# Designing an antibody Fv against 50S ribosomal protein L9

The target is 50S ribosomal protein L9 from Mycoplasmatota, possibly a single domain of it.

Target sequence: MKKLKSEIDGKKVTLGIQIGQDGKLFGAVTTKQIVEAFEQVHHILIDKKKVELSSDINSVGIYTATVQLHKDIKAQFEVHIIEK

Starting Fv, with heavy (H:) and light (L:) chains each numbered sequentially: VH: EVQLVESGGGLVQPGGSLRLSCAASGFTISDSEMHWVRQAPGKGLEWVASIFQQIGKESYADSVKGRFTISADTSKNTAYLQMNSLRAEDTAVYYCARAEFLKLGLGVYVYYLAYWGQGTLVTVSS VL: DIQMTQSPSSLSASVGDRVTITCRASQSISNDLAWYQQKPGKAPKLLIYSASSLYSGVPSRFSGSRSGTDFTLTISSLQPEDFATYYCQQDSGNPYTFGQGTKVEIK

The predicted pose of the binder on its target:
């Protein structure tokens, strides 16, 4: 688990999302989408049920995802949300 | 057509300041991740700084933190590198570069420096 | 900081040779590696992104591969226009560090 933590820590994924006229994201960005993006970019399987976000994703920006790998072991990666 | 044109290089004394400009065309600079990369004479490439205004990102190499500031002016579609407290080791050609959004899959992107200017020379010498 | 160590620092080769350049990361960078070509007096050009994906317009004689933290750029049959300096760059973590470069010279 400590090796898996080192493989995840400090990594990033970038998602291109469509923005509505009020500057808010068109639709929700789910932990499923984030975990799938992480697997596609980094080839690491993450259980979406073990992932918590620093806040709800409702605009472009940089967000932190925390992965519970074990009772006492957490890893963090960045989620970058860009307009399309 | 994407174009990047650097300017503002020149000769400056140690401890001095310069501001480099990167005039962009063919895209909106605030919607792109912009980078400065330098190359000392006869040496390799060194990443200096990046800015992505859309998502509020700024980053700096340790060698320039506290001395250099990257910025962008959307109304002029221009990125800047303000260089203060210049040292001899800052002597280099400074390139402006734009990261391209390369799609891996549905909605997933990676970034790489696909577009480069031709560089501007900064010489720091007594 | 993530260090990128390229080898060799330089090499001499003839047209038609197979050329291999390696880059080692000091820690895991996943596939977050790009290869650039630079000719004297010119800006770098992107060749390979995401370790092994060929950038648009780059000849198919260029290829990239990964084994753990070791990355390889291969030119299957060297052409006269391929004499240049090659750099790897990691985009896994800030700062986005380059390797020191590999100069490919005519023999």
């Amino acid at each position: 688990m400590k090796k898996l933590k080192s493989e995840i820590d400090g990594k990033k994924v970038t998602l291109g999302i469509q923005i509505g006229q009020d500057g808010k994201l068109f639709g929700a960005v789910t932990t499923k989408q984030i975990v799938e993006a992480f697997e596609q970019v980094h080839h690491i399987l993450i259980d979406k049920k073990k992932v918590e976000l620093s806040s709800d994703i409702n605009s472009v920006g940089i967000y932190t995802a925390t992965v519970q790998l074990h009772k006492d072991i957490k890893a963090q990666f960045e989620v970058h949300i860009i307009e399309k | 057509e994407v174009q990047l044109v650097e300017s503002g290089g020149g000769l400056v004394q140690p401890g001095g300041s310069l501001r480099l400009s990167c005039a962009a065309s063919g895209f909106t600079i605030s919607d792109s991740e912009m980078h400065w990369v330098r190359q000392a004479p006869g040496k390799g490439l060194e990443w200096v700084a990046s800015i992505f205004q859309q998502i509020g990102k700024e980053s700096y190499a340790d060698s320039v933190k506290g001395r250099f500031t990257i910025s962008a002016d959307t109304s002029k579609n221009t990125a800047y590198l303000q260089m203060n407290s210049l040292r001899a080791e800052d002597t280099a050609v400074y390139y402006c570069a734009r990261a391209e959004f390369l799609k891996l899959g549905l909605g997933v992107y990676v970034y790489y420096l696909a577009y480069w200017g031709q560089g501007t020379l900064v010489t720091v010498s007594s | 900081d993530i260090q990128m160590t390229q080898s060799p620092s330089s090499l001499s080769a003839s047209v038609g040779d197979r050329v291999t350049i390696t880059c080692r990361a000091s820690q895991s960078i996943s596939n977050d590696l790009a290869w650039y070509q630079q000719k004297p007096g010119k800006a770098p050009k992107l060749l390979i992104y995401s370790a092994s994906s060929l950038y648009s317009g780059v000849p198919s004689r260029f290829s990239g591969s990964r084994s753990g933290t070791d990355f390889t750029l291969t030119i299957s049959s060297l052409q006269p226009e391929d004499f240049a300096t090659y750099y790897c760059q990691q985009d896994s973590g800030n700062p986005y560090t380059f390797g020191q470069g590999t100069k490919v010279e005519i023999k």

Every complex here is modelled, so structures and binding outcomes are predictions, not measurements.

## Round 1: L:Ser92→Thr

Problem: L:Ser92, in CDR-L3, only grazes target Gly10 and Lys11. What does an extra methyl group do?

Solution: The modelled interface improves greatly, and this becomes the running best. Threonine packs against Lys11, probably supplying useful nonpolar surface, although H:Leu104 loses a backbone hydrogen bond to target Gln40.

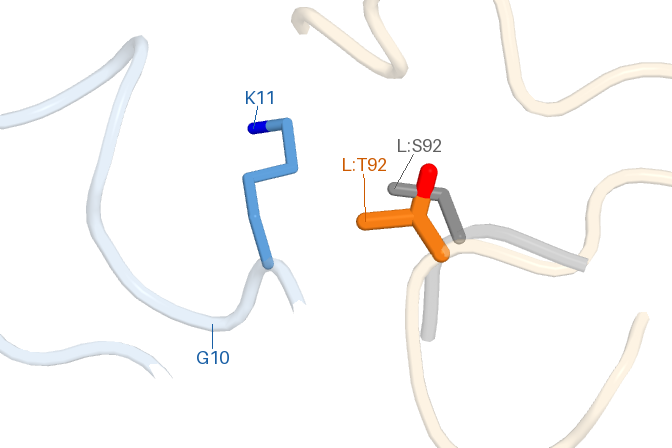
L:Ser92→Thr beside Gly10 and Lys11, with the old side chain gray, the new orange and target residues blue. In every panel, a dashed line is a polar contact in that particular model; the description keeps to bonds found in a majority of the models.

## Round 2: L:Asp91→Glu

Problem: L:Asp91 forms a salt bridge with target Lys12. How does a longer acid fare?

Solution: Predicted affinity holds steady, so aspartate stays. The bridge gives way to a backbone hydrogen bond with Lys12, and H:Lys57 no longer sits near that like charge. These changes may cancel.

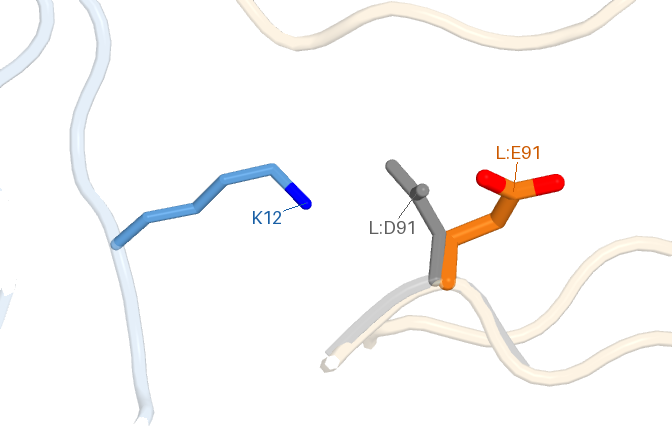
L:Asp91→Glu beside target Lys12.

## Round 3: L:Tyr96→Ser

Problem: L:Tyr96 just brushes target Lys12. Does its ring matter?

Solution: The modelled interaction gets weaker, and tyrosine remains. Serine makes no lasting target contact. So small a loss explains little; the ring may support neighbouring loops.

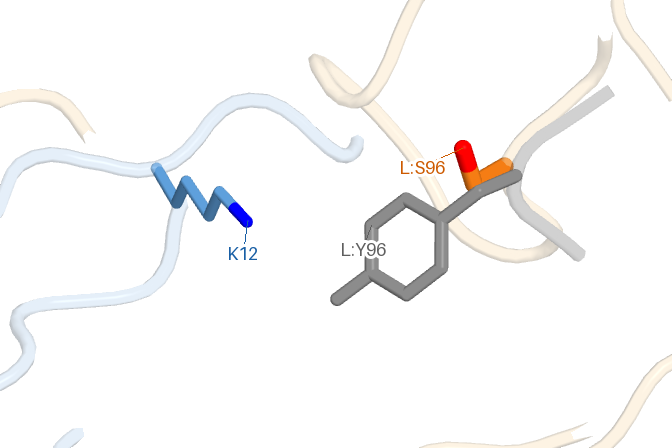
L:Tyr96→Ser near target Lys12.

## Round 4: H:Tyr111→Pro

Problem: H:Tyr111, in CDR-H3, packs against target Thr14. What happens with a compact proline?

Solution: Predicted affinity rises, giving a new running best. Proline only skims Lys12 and Thr14, but H:Phe101 now packs on Thr14. Removing the bulky ring may let the loop settle against this strand.

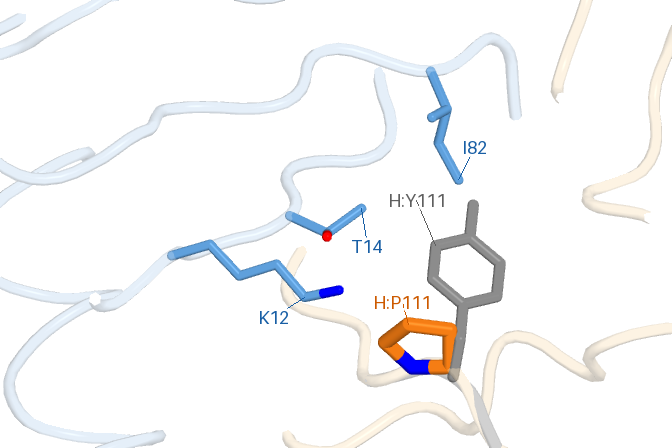
H:Tyr111→Pro with target Lys12, Thr14 and Ile82.

## Round 5: H:Gly107→Phe + L:Asp32→Ser

Problem: H:Gly107 hydrogen-bonds backbone to backbone with target Gly16, while L:Asp32 lightly touches Lys11, Val41 and His42. What follows from adding a ring and removing a charge?

Solution: The pair is predicted to be tolerated, without gain, and is set aside. Phenylalanine keeps the backbone bond and packs on Ile17; serine grazes Val41 and His42. Contacts also reshuffle in CDR-H2, so individual effects remain unclear.

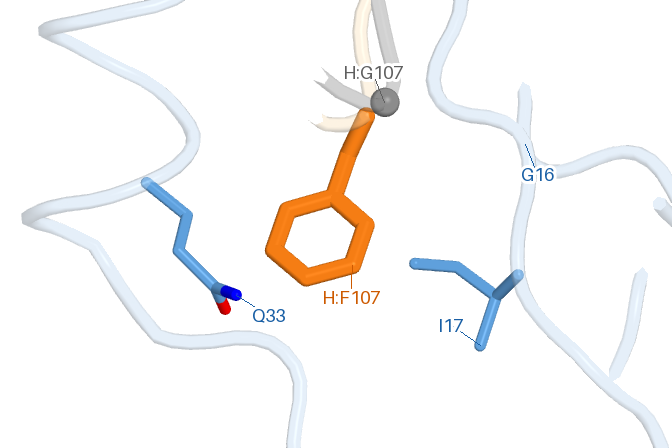
H:Gly107→Phe with target Gly16, Ile17 and Gln33.

## Round 6: H:Phe101→Ser

Problem: H:Phe101 rests against target Thr14 and Ile82. Can a small polar residue stand in?

Solution: The modelled interface deteriorates, so phenylalanine stays. Serine scarcely reaches Ile82 and Lys84. New packing by H:Gln54 and H:Pro111 apparently cannot replace a ring spanning two target strands.

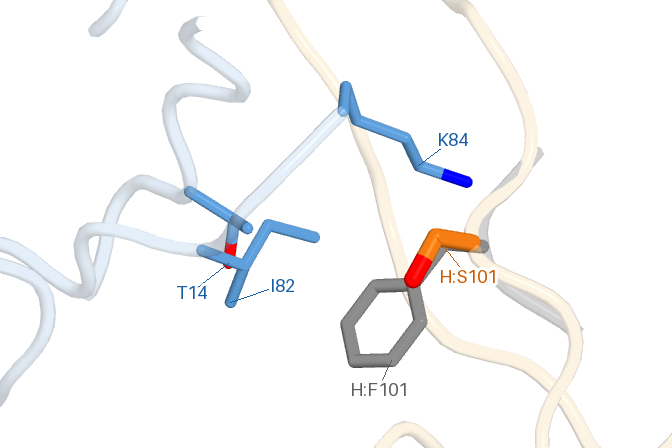
H:Phe101→Ser with target Thr14, Ile82 and Lys84.

## Round 7: H:Pro111→Ser

Problem: H:Pro111 has only glancing contact with target Lys12 and Thr14. How does a more flexible residue compare?

Solution: Predicted affinity is essentially unchanged, and proline is retained. Serine just brushes Lys12. This suggests that the earlier gain came from shedding tyrosine's bulk more than from proline's rigidity.

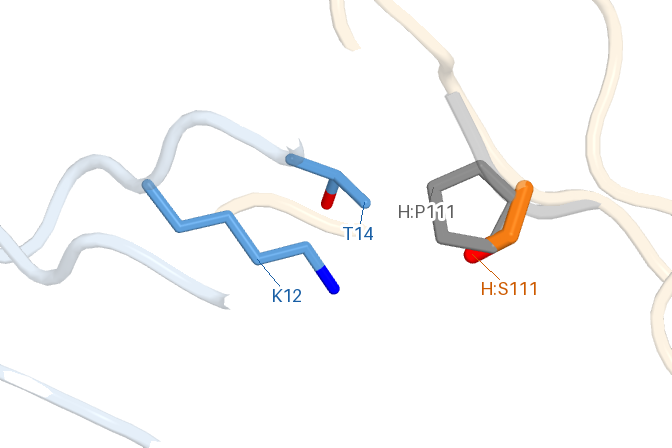
H:Pro111→Ser beside target Lys12 and Thr14.

## Round 8: H:Phe52→Glu

Problem: H:Phe52, in CDR-H2, packs on target Ile82. What does a charge do here?

Solution: The design is predicted to bind far more weakly and is dropped. Glutamate merely grazes His80, and H:Ile55 also loses Ile82, although H:Lys57 gains a salt bridge with target Glu78. A carboxylate probably suits this hydrophobic patch poorly.

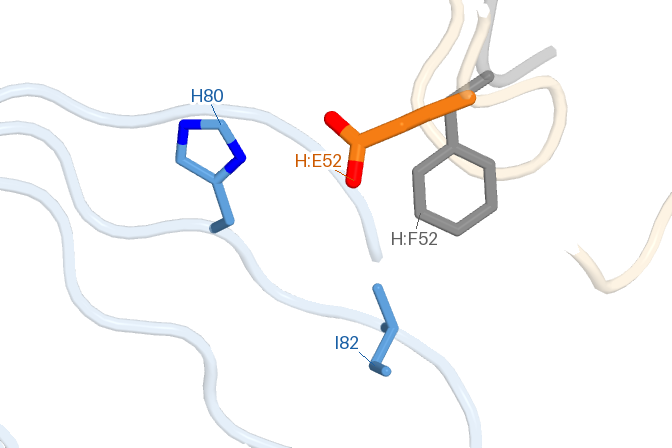
H:Phe52→Glu with target His80 and Ile82.

## Round 9: H:Gly107→Tyr

Problem: H:Gly107 meets target Gly16 through its backbone. What does an aromatic side chain contribute on its own?

Solution: The modelled interaction is about as strong as before, so glycine stays. Tyrosine preserves the backbone bond and packs on Leu15 and Gln33. There is evidently room, but filling it brings no clear benefit.

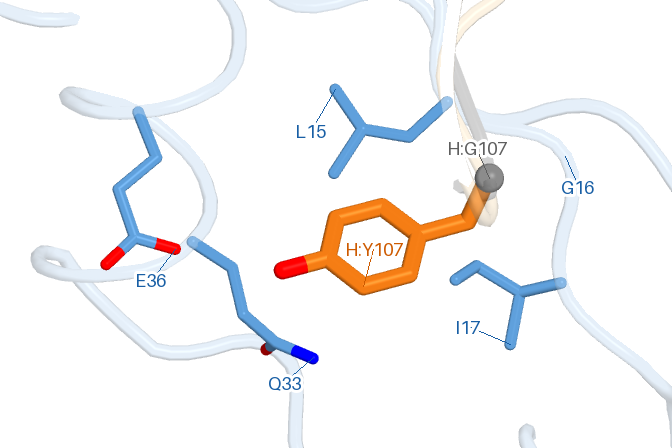
H:Gly107→Tyr among target Leu15, Gly16, Ile17, Gln33 and Glu36.

## Round 10: H:Phe101→Gly

Problem: H:Phe101 lies across target Thr14 and Ile82. What if its side chain goes entirely?

Solution: Predicted affinity falls steeply, and the replacement is discarded. The complex cannot be modelled with confidence, so its contacts are unknown. Lost packing and a looser loop are plausible causes.

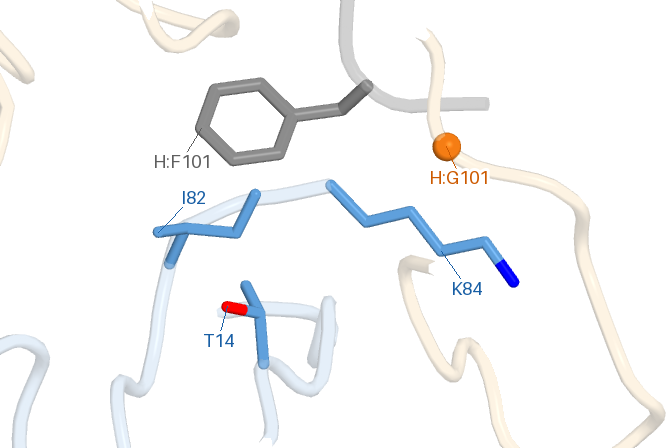
H:Phe101→Gly with target Thr14, Ile82 and Lys84.

## Round 11: H:Phe101→Gln + H:Gly107→Leu

Problem: H:Phe101 packs on target Thr14 and Ile82, and H:Gly107 bonds to Gly16. How do a long polar chain and a branched hydrophobe fare together?

Solution: The combination is predicted to be damaging, and neither is kept. Glutamine finds no stable contact, while leucine retains the backbone bond and packs on Gly16. The pose shifts, and H:Ile55 leaves Gly61, Ile62 and His80. Earlier rounds point to the missing ring, though this pair cannot establish that.

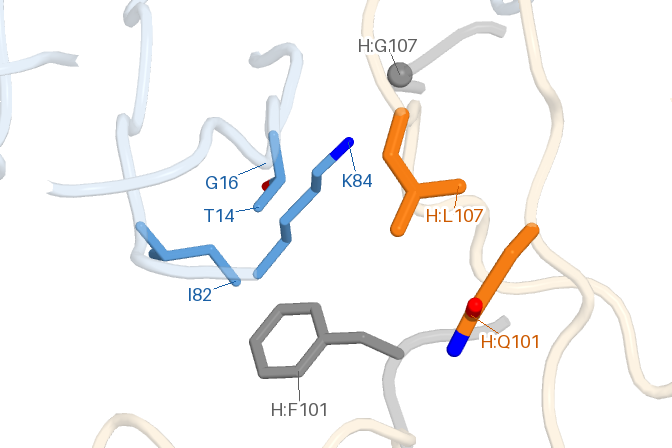
H:Phe101→Gln + H:Gly107→Leu with target Thr14, Gly16, Ile82 and Lys84.

## Round 12: H:Gly105→Ser + L:Asn31→Tyr

Problem: H:Gly105 barely reaches target Gln40, and L:Asn31, in CDR-L1, hydrogen-bonds to His43. What comes of enlarging both?

Solution: The modelled interaction gets stronger, and both join the running best. Serine hydrogen-bonds to Gln40; tyrosine also bonds to His43 and packs on it and His42. Further contacts form at Lys11 and Lys12. A closer fit around the helix end is plausible, but neither replacement can be credited alone.

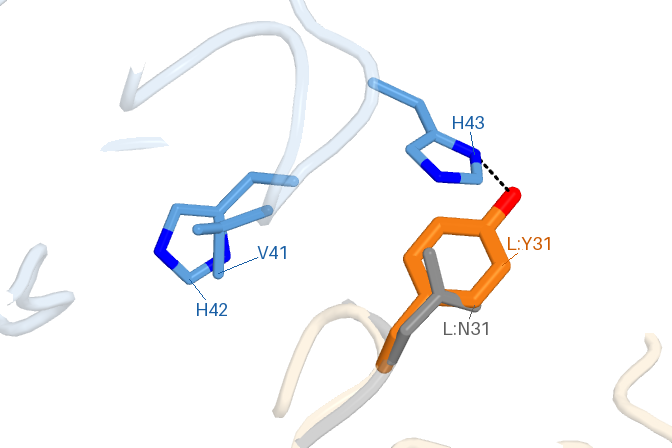
L:Asn31→Tyr with target Val41, His42 and His43.

## Round 13: H:Gln53→Leu + L:Gly93→Asn

Problem: Neither H:Gln53 nor L:Gly93 touches the target consistently. Does replacing them matter?

Solution: The modelled interface neither improves nor deteriorates, and the running best stands. Leucine makes no steady contact, asparagine skims Gly10, and H:Gln54 picks up Val60. Both positions appear peripheral.

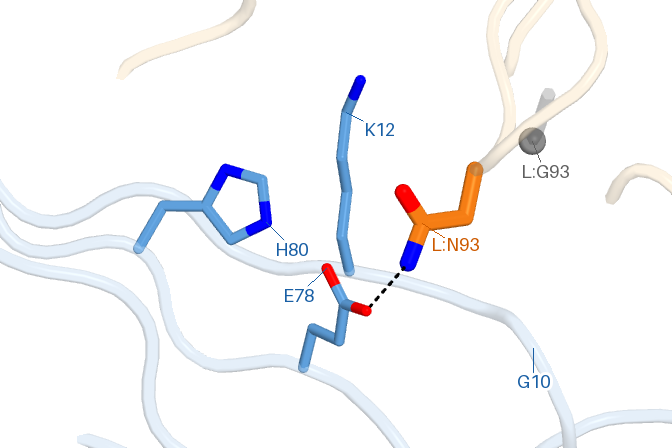
L:Gly93→Asn with target Gly10, Lys12, Glu78 and His80.

## Round 14: L:Ser28→His + L:Ser30→Trp

Problem: L:Ser28 hydrogen-bonds to target Glu7 and, through its backbone, Lys11. L:Ser30 packs on Lys11 and His42 and bonds to the latter. What do two rings do here?

Solution: Predicted affinity falls sharply, so the serines stay. Histidine loses both bonds. Tryptophan bonds to the His42 backbone and packs on His42 and His43, but L:Tyr31 loses its His42 packing and His43 bond. Crowding seems likely, with either replacement or both responsible.

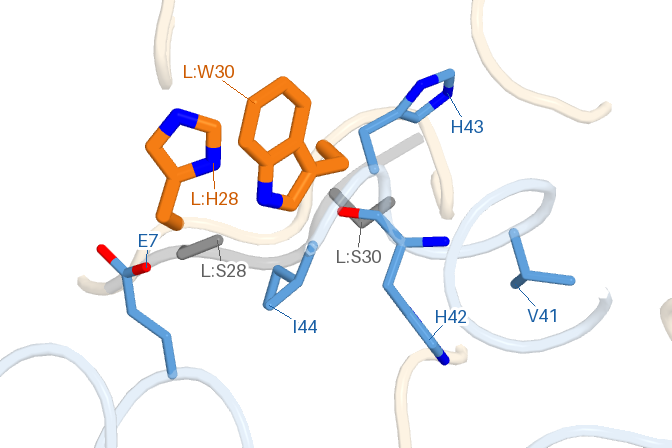
L:Ser28→His + L:Ser30→Trp with target Glu7, Val41, His42, His43 and Ile44, the old binder overlaid on the new pose.

## Round 15: H:Phe52→Glu

Problem: H:Phe52 still packs on target Ile82. How does glutamate fare now that the running best carries H:Ser105 and L:Tyr31?

Solution: The design is predicted to bind more weakly, and phenylalanine remains. Glutamate only brushes Ile62, H:Gln54 loses Glu83, and H:Ile55 loses His80. Both backgrounds suggest that the ring steadies CDR-H2 on the target.

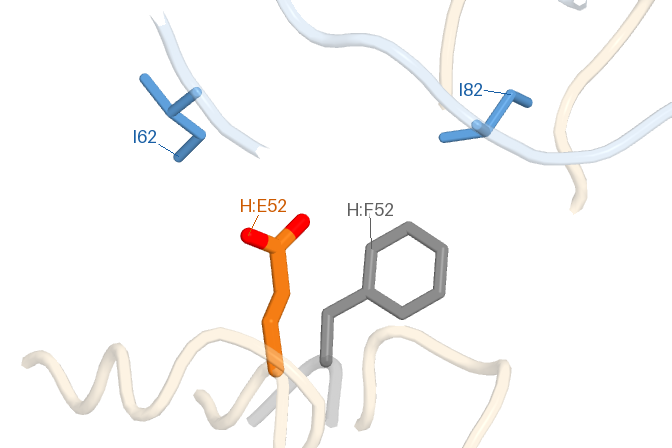
H:Phe52→Glu with target Ile62 and Ile82.

## What this target wants

The best design carries L:Ser92→Thr + H:Tyr111→Pro + H:Gly105→Ser + L:Asn31→Tyr. Its interface is confidently modelled, and it is predicted to bind far more tightly than the start.

Final sequence: VH: EVQLVESGGGLVQPGGSLRLSCAASGFTISDSEMHWVRQAPGKGLEWVASIFQQIGKESYADSVKGRFTISADTSKNTAYLQMNSLRAEDTAVYYCARAEFLKLSLGVYVPYLAYWGQGTLVTVSS VL: DIQMTQSPSSLSASVGDRVTITCRASQSISYDLAWYQQKPGKAPKLLIYSASSLYSGVPSRFSGSRSGTDFTLTISSLQPEDFATYYCQQDTGNPYTFGQGTKVEIK

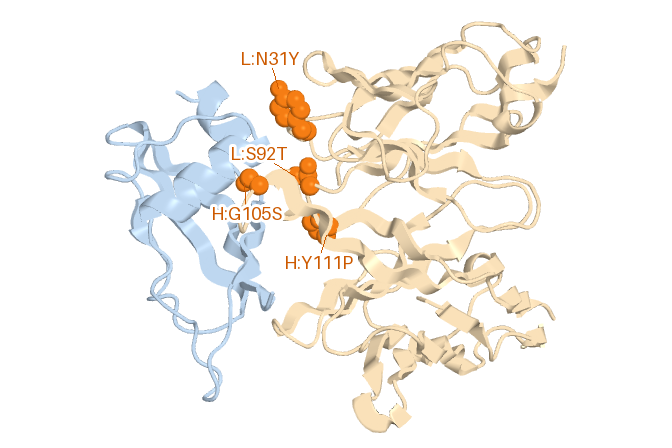
The final complex, with the target pale blue, the binder pale orange and side chains that differ from the start as orange spheres.

The predictions favor aromatic rings at H:Phe52 and H:Phe101 against target Ile82, with H:Ile55 packing alongside. CDR-H3 holds target Gly16 and Thr14 through the backbones of H:Gly107 and H:Tyr109. Bulk is optional at H:107, while a compact residue suits H:111.

Near target Lys11 and Lys12, they favor threonine at L:92, either acid at L:91 and tyrosine at L:96. Around Gln40, His42 and His43, they favor H:Ser105 and L:Tyr31 together, with small hydrogen-bonding serines at L:28 and L:30.

They weigh against a negative charge at H:52, small or polar substitutes at H:101, serine at L:96, and enlarging L:28 and L:30 together.